The target is an acyl carrier protein from *Micromonospora*, possibly shown here as a single domain of a longer sequence. Proteins of this family carry growing acyl chains on a flexible arm attached to a conserved serine.

Target sequence: MSESSSQPEAVTVDQVAAEIVSPVLGVPSVAPDEDFFDHDATSLHLVRMAADAYQRYGVELPLPELFDEPTARGLCRLIREELGAAAGTP

The binder is a nanobody of 118 residues, numbered sequentially along the chain rather than by an antibody scheme.

Starting binder sequence: QVQLQESGGGLVQPGGSLRLSCIASGRTSSIEAVGWFRQVPGKERTFVSGISWSGGITYYVNSVKGRFTISRDRAKNTVYLQMNSLKPEDTAVYYCAADVEGEGDDYWGQGTQVTVSS

A model of the two together, with the target as the first chain:
């Protein structure tokens, strides 16, 4: 398991885009608000993004919310929210 | 360079159970996630359930939560979909798909028919 950052504010949209979204979609880069499905993403790609987020940050994302905002910004927001919830809950 | 083969489909009465299998071959070490999709004639293929290869994180669409269970056996390169409490609405061709490292497109099996009918 990765020992990468666990602080919500240390996670940036650019980091999430470069480290999770672009590699999963097989593209060189994505803009923060670029809809994953405009890059021919499948639902399985979103499952993989959630798995990568778990591996990197130790968070279990609410996948339905990612489907509602399928962008690097949305993914970053969900990661930050889960990191904040985990830090506040034993 | 990944090949997927589904099996386990068939005809079952409402309330019954089936277990689907998806066997992967080829460059299976590159697989990052596997999922099940289903398709009825004339409609788009829709996602049913997925599992990450590392970590075992699972996802289910709401219509199958509590009834279907996805699992994998990494030693056999096989993913299973246990389908319980089947309904006529579950009737479809079921496909497995694999997402592999470094590739944007998924690999797909040829599908297995599931029919839930009285």
């Amino acid at each position: 398991m990765s020992e990468s950052s666990s602080q919500p504010e240390a996670v940036t949209v650019d980091q999430v885009a470069a480290e999770i979204v672009s590699p999963v979609l097989g593209v060189p880069s994505v803009a923060p608000d670029e809809d994953f499905f405009d890059h021919d993403a499948t639902s399985l790609h979103l499952v993989r993004m959630a798995a990568d987020a778990y591996q990197r940050y130790g968070v279990e994302l609410p996948l339905p919310e990612l489907f509602d905002e399928p962008t690097a910004r949305g993914l970053c927001r969900l990661i930050r929210e889960e990191l904040g919830a985990a830090a506040g809950t034993p | 360079q990944v090949q997927l083969q589904e099996s386990g489909g068939g005809l079952v009465q409402p309330g019954g159970s089936l277990r689907l299998s998806c066997i992967a071959s080829g460059r299976t070490s590159s697989i990052e996630a596997v999922g099940w999709f289903r398709q009825v004639p004339g409609k788009e293929r829709t996602f049913v359930s997925g599992i990450s290869w590392s970590g075992g994180i699972t996802y289910y669409v709401n219509s199958v939560k509590g009834r279907f269970t996805i699992s994998r056996d990494r030693a056999k390169n096989t993913v299973y979909l246990q389908m319980n409490s089947l309904k006529p609405e579950d009737t479809a061709v079921y496909y497995c798909a694999a997402d592999v490292e470094g590739e944007g497109d998924d690999y797909w099996g040829q599908g297995t028919q599931v029919t839930v009918s009285s």

The target site considered here is mostly helical. S43, L44, H45, V47, R48, A50, A51, Y54, L63, P64 and F67 lie in helices, while T42, E60 and L61 lie in loops. It is largely nonpolar, with a positive charge at R48 and a negative one at E60. Both the structures and the outcomes below are computed from models of the two proteins together; nothing has been measured. The starting complex is modelled without enough certainty to say which residues touch.

The first mutant carries D99->P, in CDR3. It swaps a flexible, negatively charged residue for a rigid, neutral one, and the old contacts of D99 cannot be read. The mutation is predicted to destabilize the complex, so the starting binder remains the working design. The new placement is just as unclear; proline's stiffness may disturb the loop, though no contact confirms it.

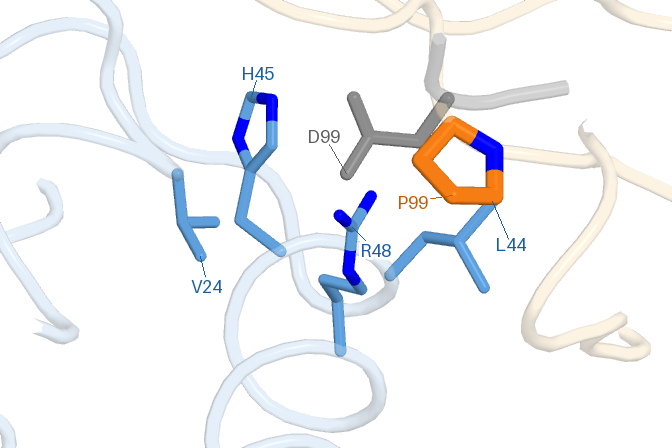
D99->P in CDR3, with the old side chain in gray, the new one in orange and target residues V24, L44, H45 and R48 in blue. Only one of the repeated predictions is pictured each time, with dashes for its possible hydrogen bonds; a bond that most other predictions lack is treated as absent in the text.

G104->L, also in CDR3, puts a bulky nonpolar side chain where there was none. Glycine has no side chain to offer the target, and the loop's position is uncertain. The modelled interaction is essentially unchanged, and the working design stays as it is. Leucine's own contacts are no clearer, so the model gives no sign that added nonpolar bulk helps here.

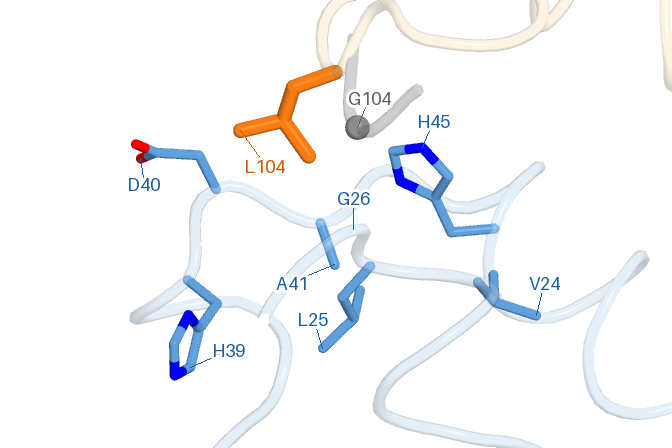
G104->L in CDR3, drawn with target residues including V24, L25, H39 and H45.

The next mutant has G35->S, at the end of CDR1. The change is small: a short polar side chain replaces a hydrogen atom. What surrounds G35 at the interface is not settled in the model. The interaction is predicted to get weaker, and G35 is retained. Serine's contacts cannot be read either, but even a small side chain may be crowded at this position.

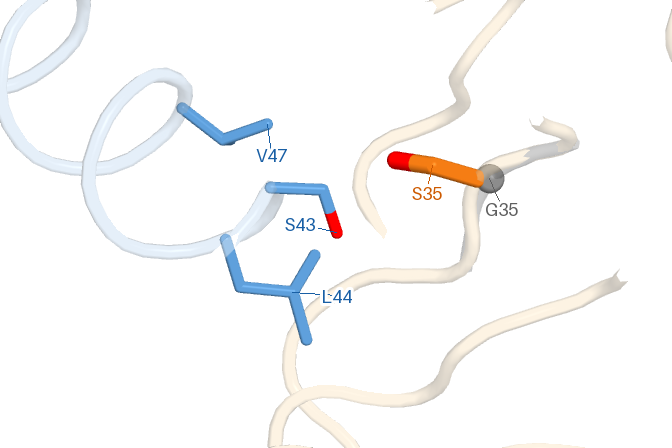
G35->S in CDR1, with the old binder laid onto the new pose, near target residues S43, L44 and V47.

G35->P + A98->R changes two loops at once. Proline would stiffen the end of CDR1, while arginine would bring length and positive charge to the start of CDR3, in place of a small alanine. Neither original residue has a dependable contact. The pair is predicted to destabilize the complex, and the working design keeps both G35 and A98. With the new contacts equally uncertain, the loss cannot be divided between the two mutations.

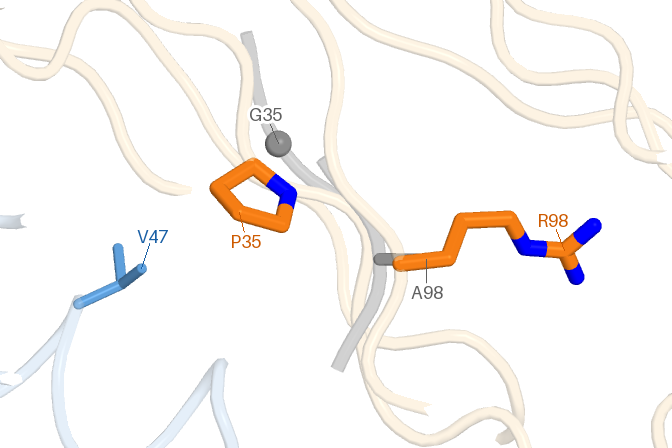
G35->P + A98->R, with the old binder laid onto the new pose, near target residue V47.

S52->D + Y59->K places two charges in CDR2, one negative and one positive. S52 is small and polar; Y59 is a large aromatic residue with a hydroxyl group. The contacts of both are unresolved. The modelled interaction weakens, and neither mutation is kept. Lysine's charge may suit a nonpolar surface poorly, but the aspartate changed with it, so the cause stays open.

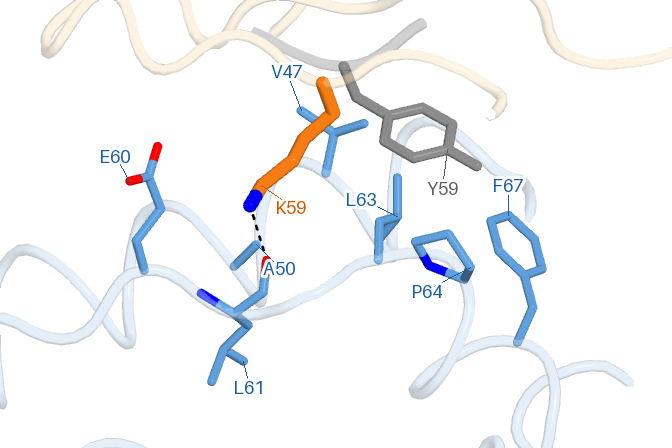
Y59->K from the S52->D + Y59->K mutant, with target residues V47, A50, E60, L61, L63, P64 and F67.

D99->L returns to CDR3, replacing the negative charge with a nonpolar side chain of moderate size. D99 still has no contact that can be trusted. The predicted binding barely moves, and the aspartate stays in the working design. Leucine's contacts are unresolved too. The result does suggest that lost charge alone is a poor explanation for the harm done by proline at this position in the same starting binder.

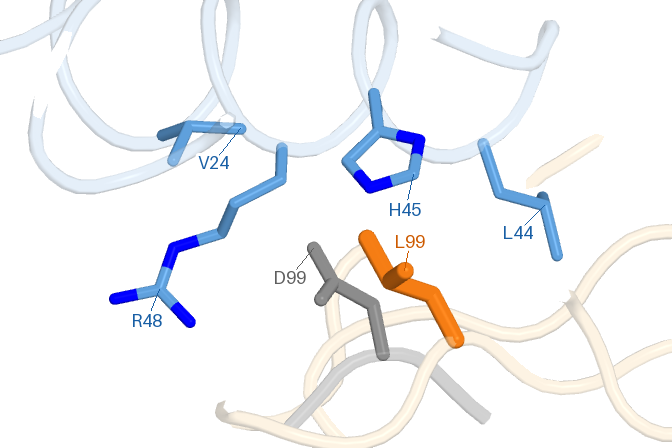
D99->L in CDR3, with target residues V24, L44, H45 and R48.

E101->Q, two positions further along CDR3, removes a negative charge while nearly preserving size and shape. No reliable partner can be named for E101. The mutant is predicted to bind about as well as before, so the working design does not change. Glutamine's partners are equally unclear; the charge at this position appears to matter little in the model.

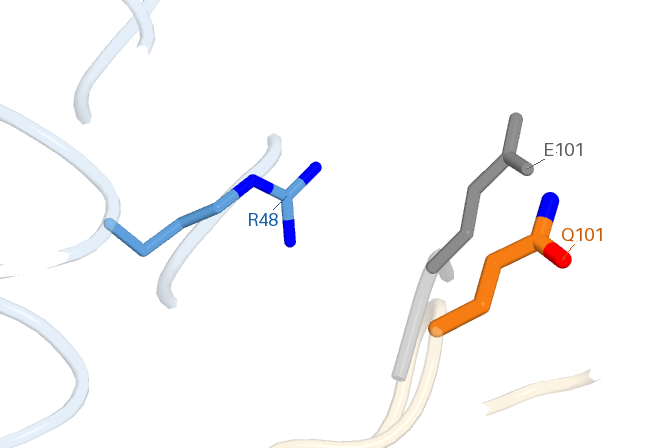
E101->Q in CDR3, with target residue R48.

Y59->F keeps the aromatic ring in CDR2 and removes only its hydroxyl group. The tyrosine's contacts are not established. This mutation is predicted to stabilize the complex, and F59 enters the working design. The phenylalanine now sits against V47, A50, A51 and L63, in a pose clear enough to read. The likely reason is polarity: a plain aromatic ring suits these nonpolar neighbors without bringing a hydroxyl group among them.

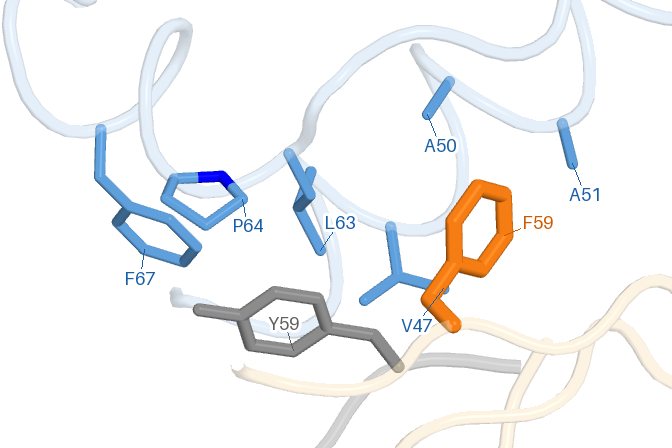
Y59->F in CDR2, with target residues V47, A50, A51, L63, P64 and F67.

The A33->Y mutant puts a large aromatic side chain in CDR1. The alanine it replaces makes only slight contact with L44, V47 and R48. The modelled interaction becomes far weaker, and A33 stays. The interface can no longer be placed with confidence, perhaps because tyrosine is too bulky for a spot where alanine already lies close to the target.

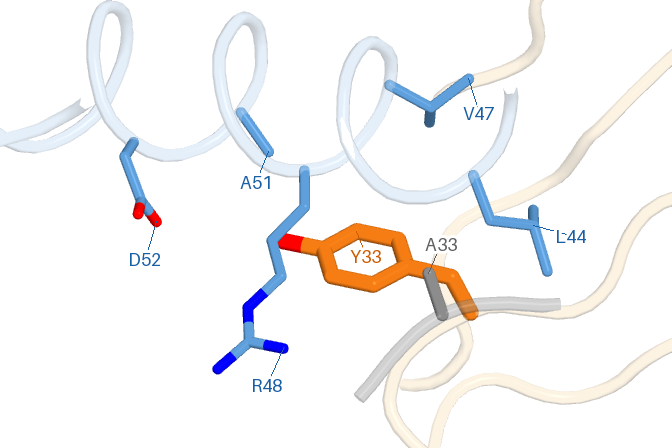
A33->Y in CDR1, with target residues L44, V47, R48, A51 and D52.

F59->E replaces the CDR2 ring that rests on V47, A50, A51 and L63 with a negatively charged side chain. It is predicted to destabilize the complex, and the working design keeps F59. The glutamate has no contact that can be read. A charge is a poor match for these nonpolar neighbors, which probably accounts for the loss.

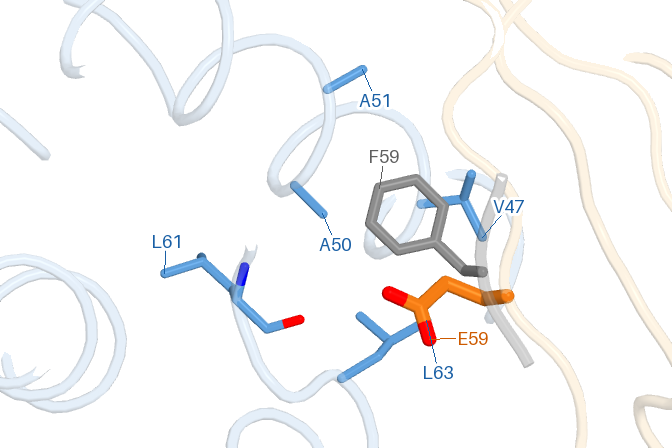
F59->E in CDR2, with target residues V47, A50, A51, L61 and L63.

I57->M, nearby in CDR2, exchanges a branched nonpolar side chain for a longer, more flexible one. I57 lies against A51 and Y54. The predicted strength holds level, and the working design retains isoleucine. Methionine still meets Y54 but no longer A51; since both side chains are nonpolar, one may largely substitute for the other.

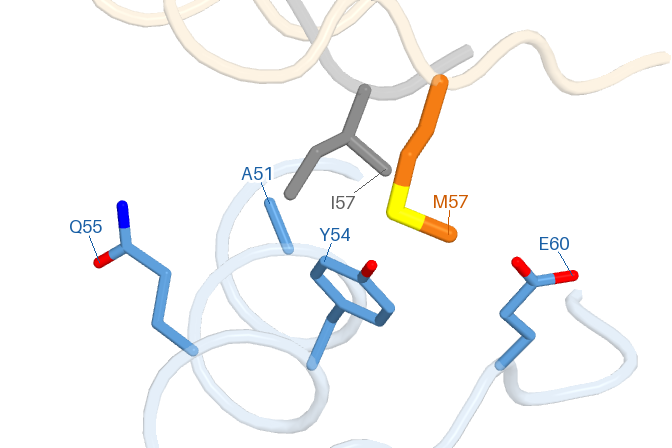
I57->M in CDR2, with target residues A51, Y54, Q55 and E60.

D99->Y now tests CDR3 in a complex whose contacts can be read. The aspartate forms a salt bridge with R48, hydrogen-bonds to H45 and also touches L44. Tyrosine is larger, aromatic and uncharged. The mutant is predicted to bind far more weakly, and D99 remains. No dependable contacts replace the old ones, and the loss of the charge that pairs with R48 is a plausible cause.

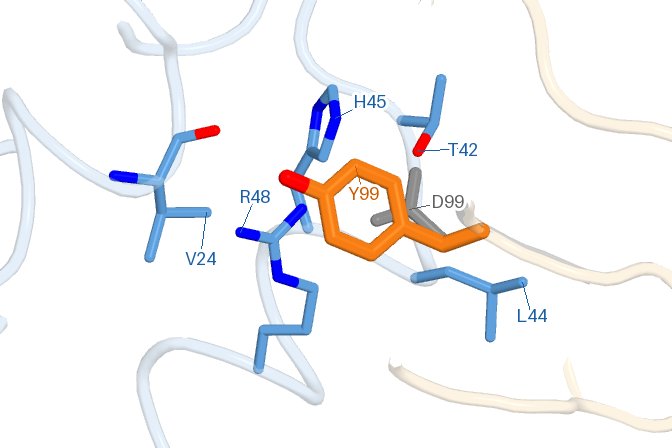
D99->Y in CDR3, laid onto the earlier design's pose, with target residues V24, T42, L44, H45 and R48.

S52->D + I57->M combines a new negative charge with the longer nonpolar side chain, both in CDR2. S52 makes only marginal contact with A51, while I57 lies against A51 and Y54. Together the mutations are predicted to stabilize the complex, and both join the working design. D52 now rests more fully on A51, and M57 keeps Y54. Elsewhere A33 gains contact with L44 and N62 with P64, while D106 loses L44. I57->M alone changed nothing appreciable, so S52->D, or its combination with methionine, seems to matter; the contact with alanine does not explain why a charge would help.

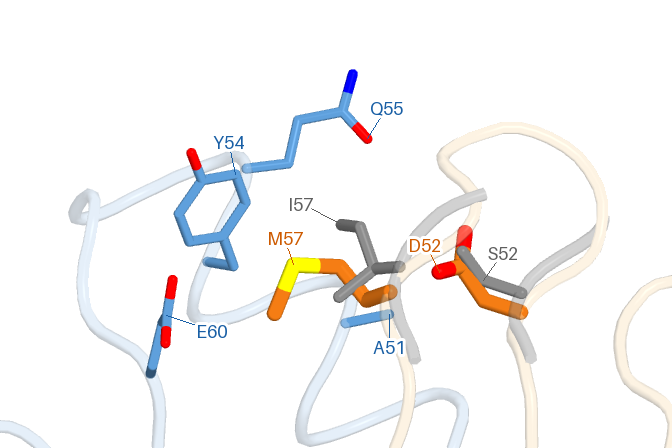
S52->D + I57->M in CDR2, with target residues A51, Y54, Q55 and E60.

T58->A trims a small polar side chain in CDR2 to a smaller nonpolar one. T58 has no lasting contact with the target. The modelled interaction gets stronger, and A58 is carried forward. Alanine does not touch the target either, and the complex even loses A33's contact with L44 and D106's hydrogen bond to T42. The contacts therefore leave this gain unexplained.

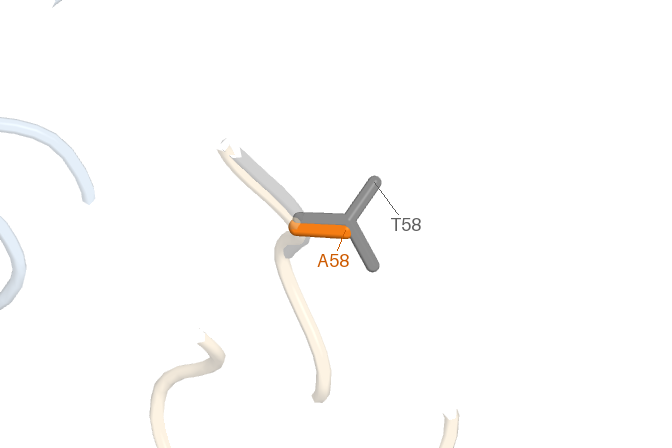
T58->A in CDR2, where no target residue is close enough to be drawn.

F59->I keeps position 59 nonpolar but removes the aromatic ring, which lies on V47, A50, A51 and L63. The mutant is predicted to destabilize the complex severely, so phenylalanine stays. Isoleucine has no trustworthy placement. Being nonpolar is apparently not enough here; the smaller side chain may not fill the space that the ring occupies.

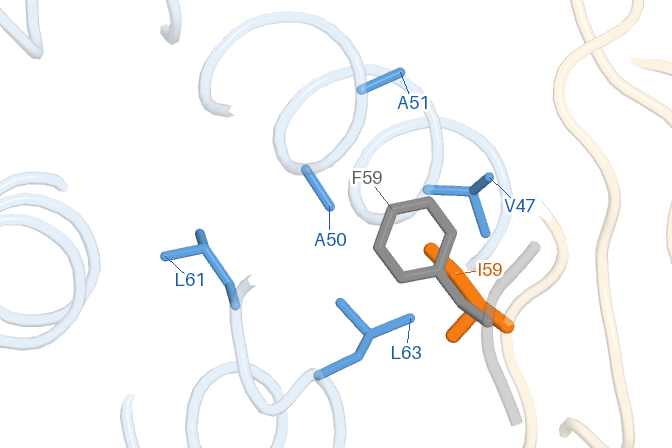
F59->I in CDR2, with target residues V47, A50, A51, L61 and L63.

F59->P + D99->E alters two contact residues together. F59 covers the same nonpolar patch, while D99 touches L44, hydrogen-bonds to H45 and pairs with R48. Proline removes the ring; glutamate keeps the negative charge on a longer side chain. The predicted interaction collapses to a far weaker one, and both original residues are kept. Neither replacement has a clear contact. Loss of the ring is a likely contributor, but the model cannot say how much the longer acid adds.

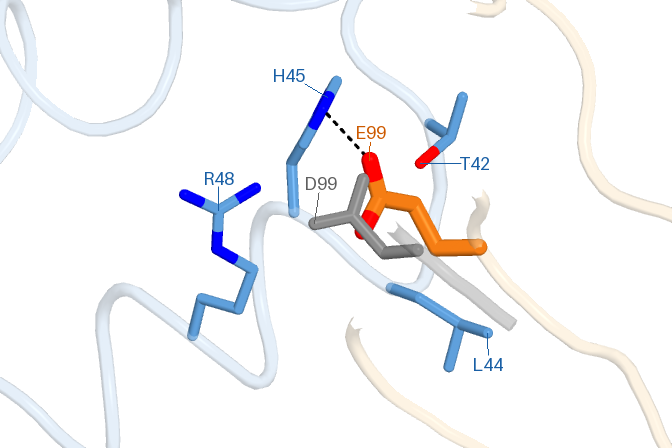
D99->E from the F59->P + D99->E mutant, with target residues T42, L44, H45 and R48.

D99->T tests a small, polar, uncharged side chain at the CDR3 position that holds L44, H45 and R48. The modelled complex is strongly destabilized, and the working design keeps its aspartate. Threonine's contacts cannot be resolved. It remains polar but cannot form a salt bridge with R48, which probably explains much of the loss.

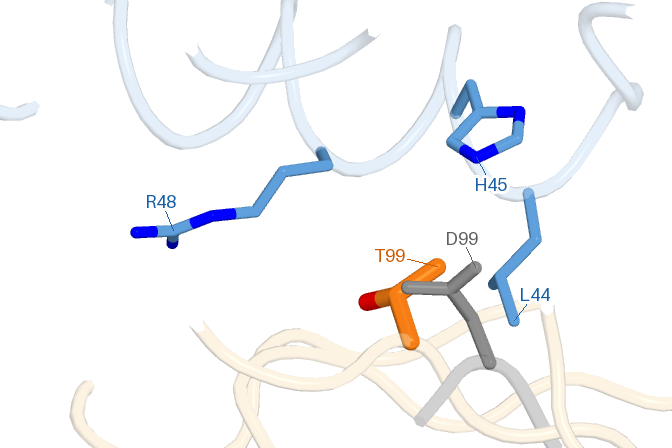
D99->T in CDR3, with target residues L44, H45 and R48.

The best design overall is the T58->A mutant, which differs from the starting binder by S52->D, I57->M, T58->A and Y59->F. It is predicted to bind far better than the start, with moderate confidence in its interface.

Final binder sequence: QVQLQESGGGLVQPGGSLRLSCIASGRTSSIEAVGWFRQVPGKERTFVSGIDWSGGMAFYVNSVKGRFTISRDRAKNTVYLQMNSLKPEDTAVYYCAADVEGEGDDYWGQGTQVTVSS

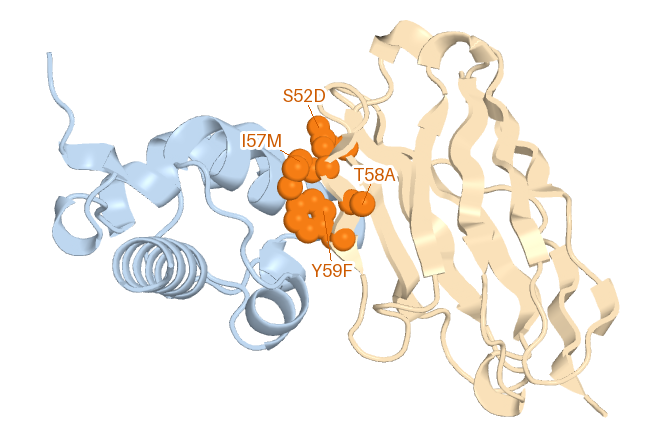
The whole final complex, with the target in pale blue, the binder in pale orange and the side chains that differ from the start as orange spheres.

The predictions favor a binder that offers this target a nonpolar face with one well-placed negative charge. Position 59 carries much of the nonpolar contact and wants phenylalanine, which covers V47, A50, A51 and L63. Tyrosine is predicted to be weaker, as are glutamate and isoleucine; lysine and proline also appear in weaker mutants, though each came with another mutation. Framework residues F37 and F47 extend this face, with F37 on S43 and L44, and F47 on S43, V47, L63 and F67.

Position 99 wants aspartate, which reaches L44, H45 and R48. Once the interface is settled, tyrosine and threonine there are both predicted to cost a great deal. Leucine made no difference in the starting binder, but that complex was too uncertain to test the salt bridge. Glutamate was tried only alongside the loss of F59, so whether a longer acid would serve is unknown.

Around these two anchors, position 57 accepts isoleucine or methionine against Y54. Aspartate at 52 is favored together with methionine at 57, but its separate value is untested. Alanine at 58 helps for reasons the contacts do not show. Small residues look safest at 33, where tyrosine is predicted to be very harmful, and at 35, where serine is unfavorable. The main things to avoid are charge or lost aromatic bulk at 59, loss of the negative charge at 99, and a large side chain at 33.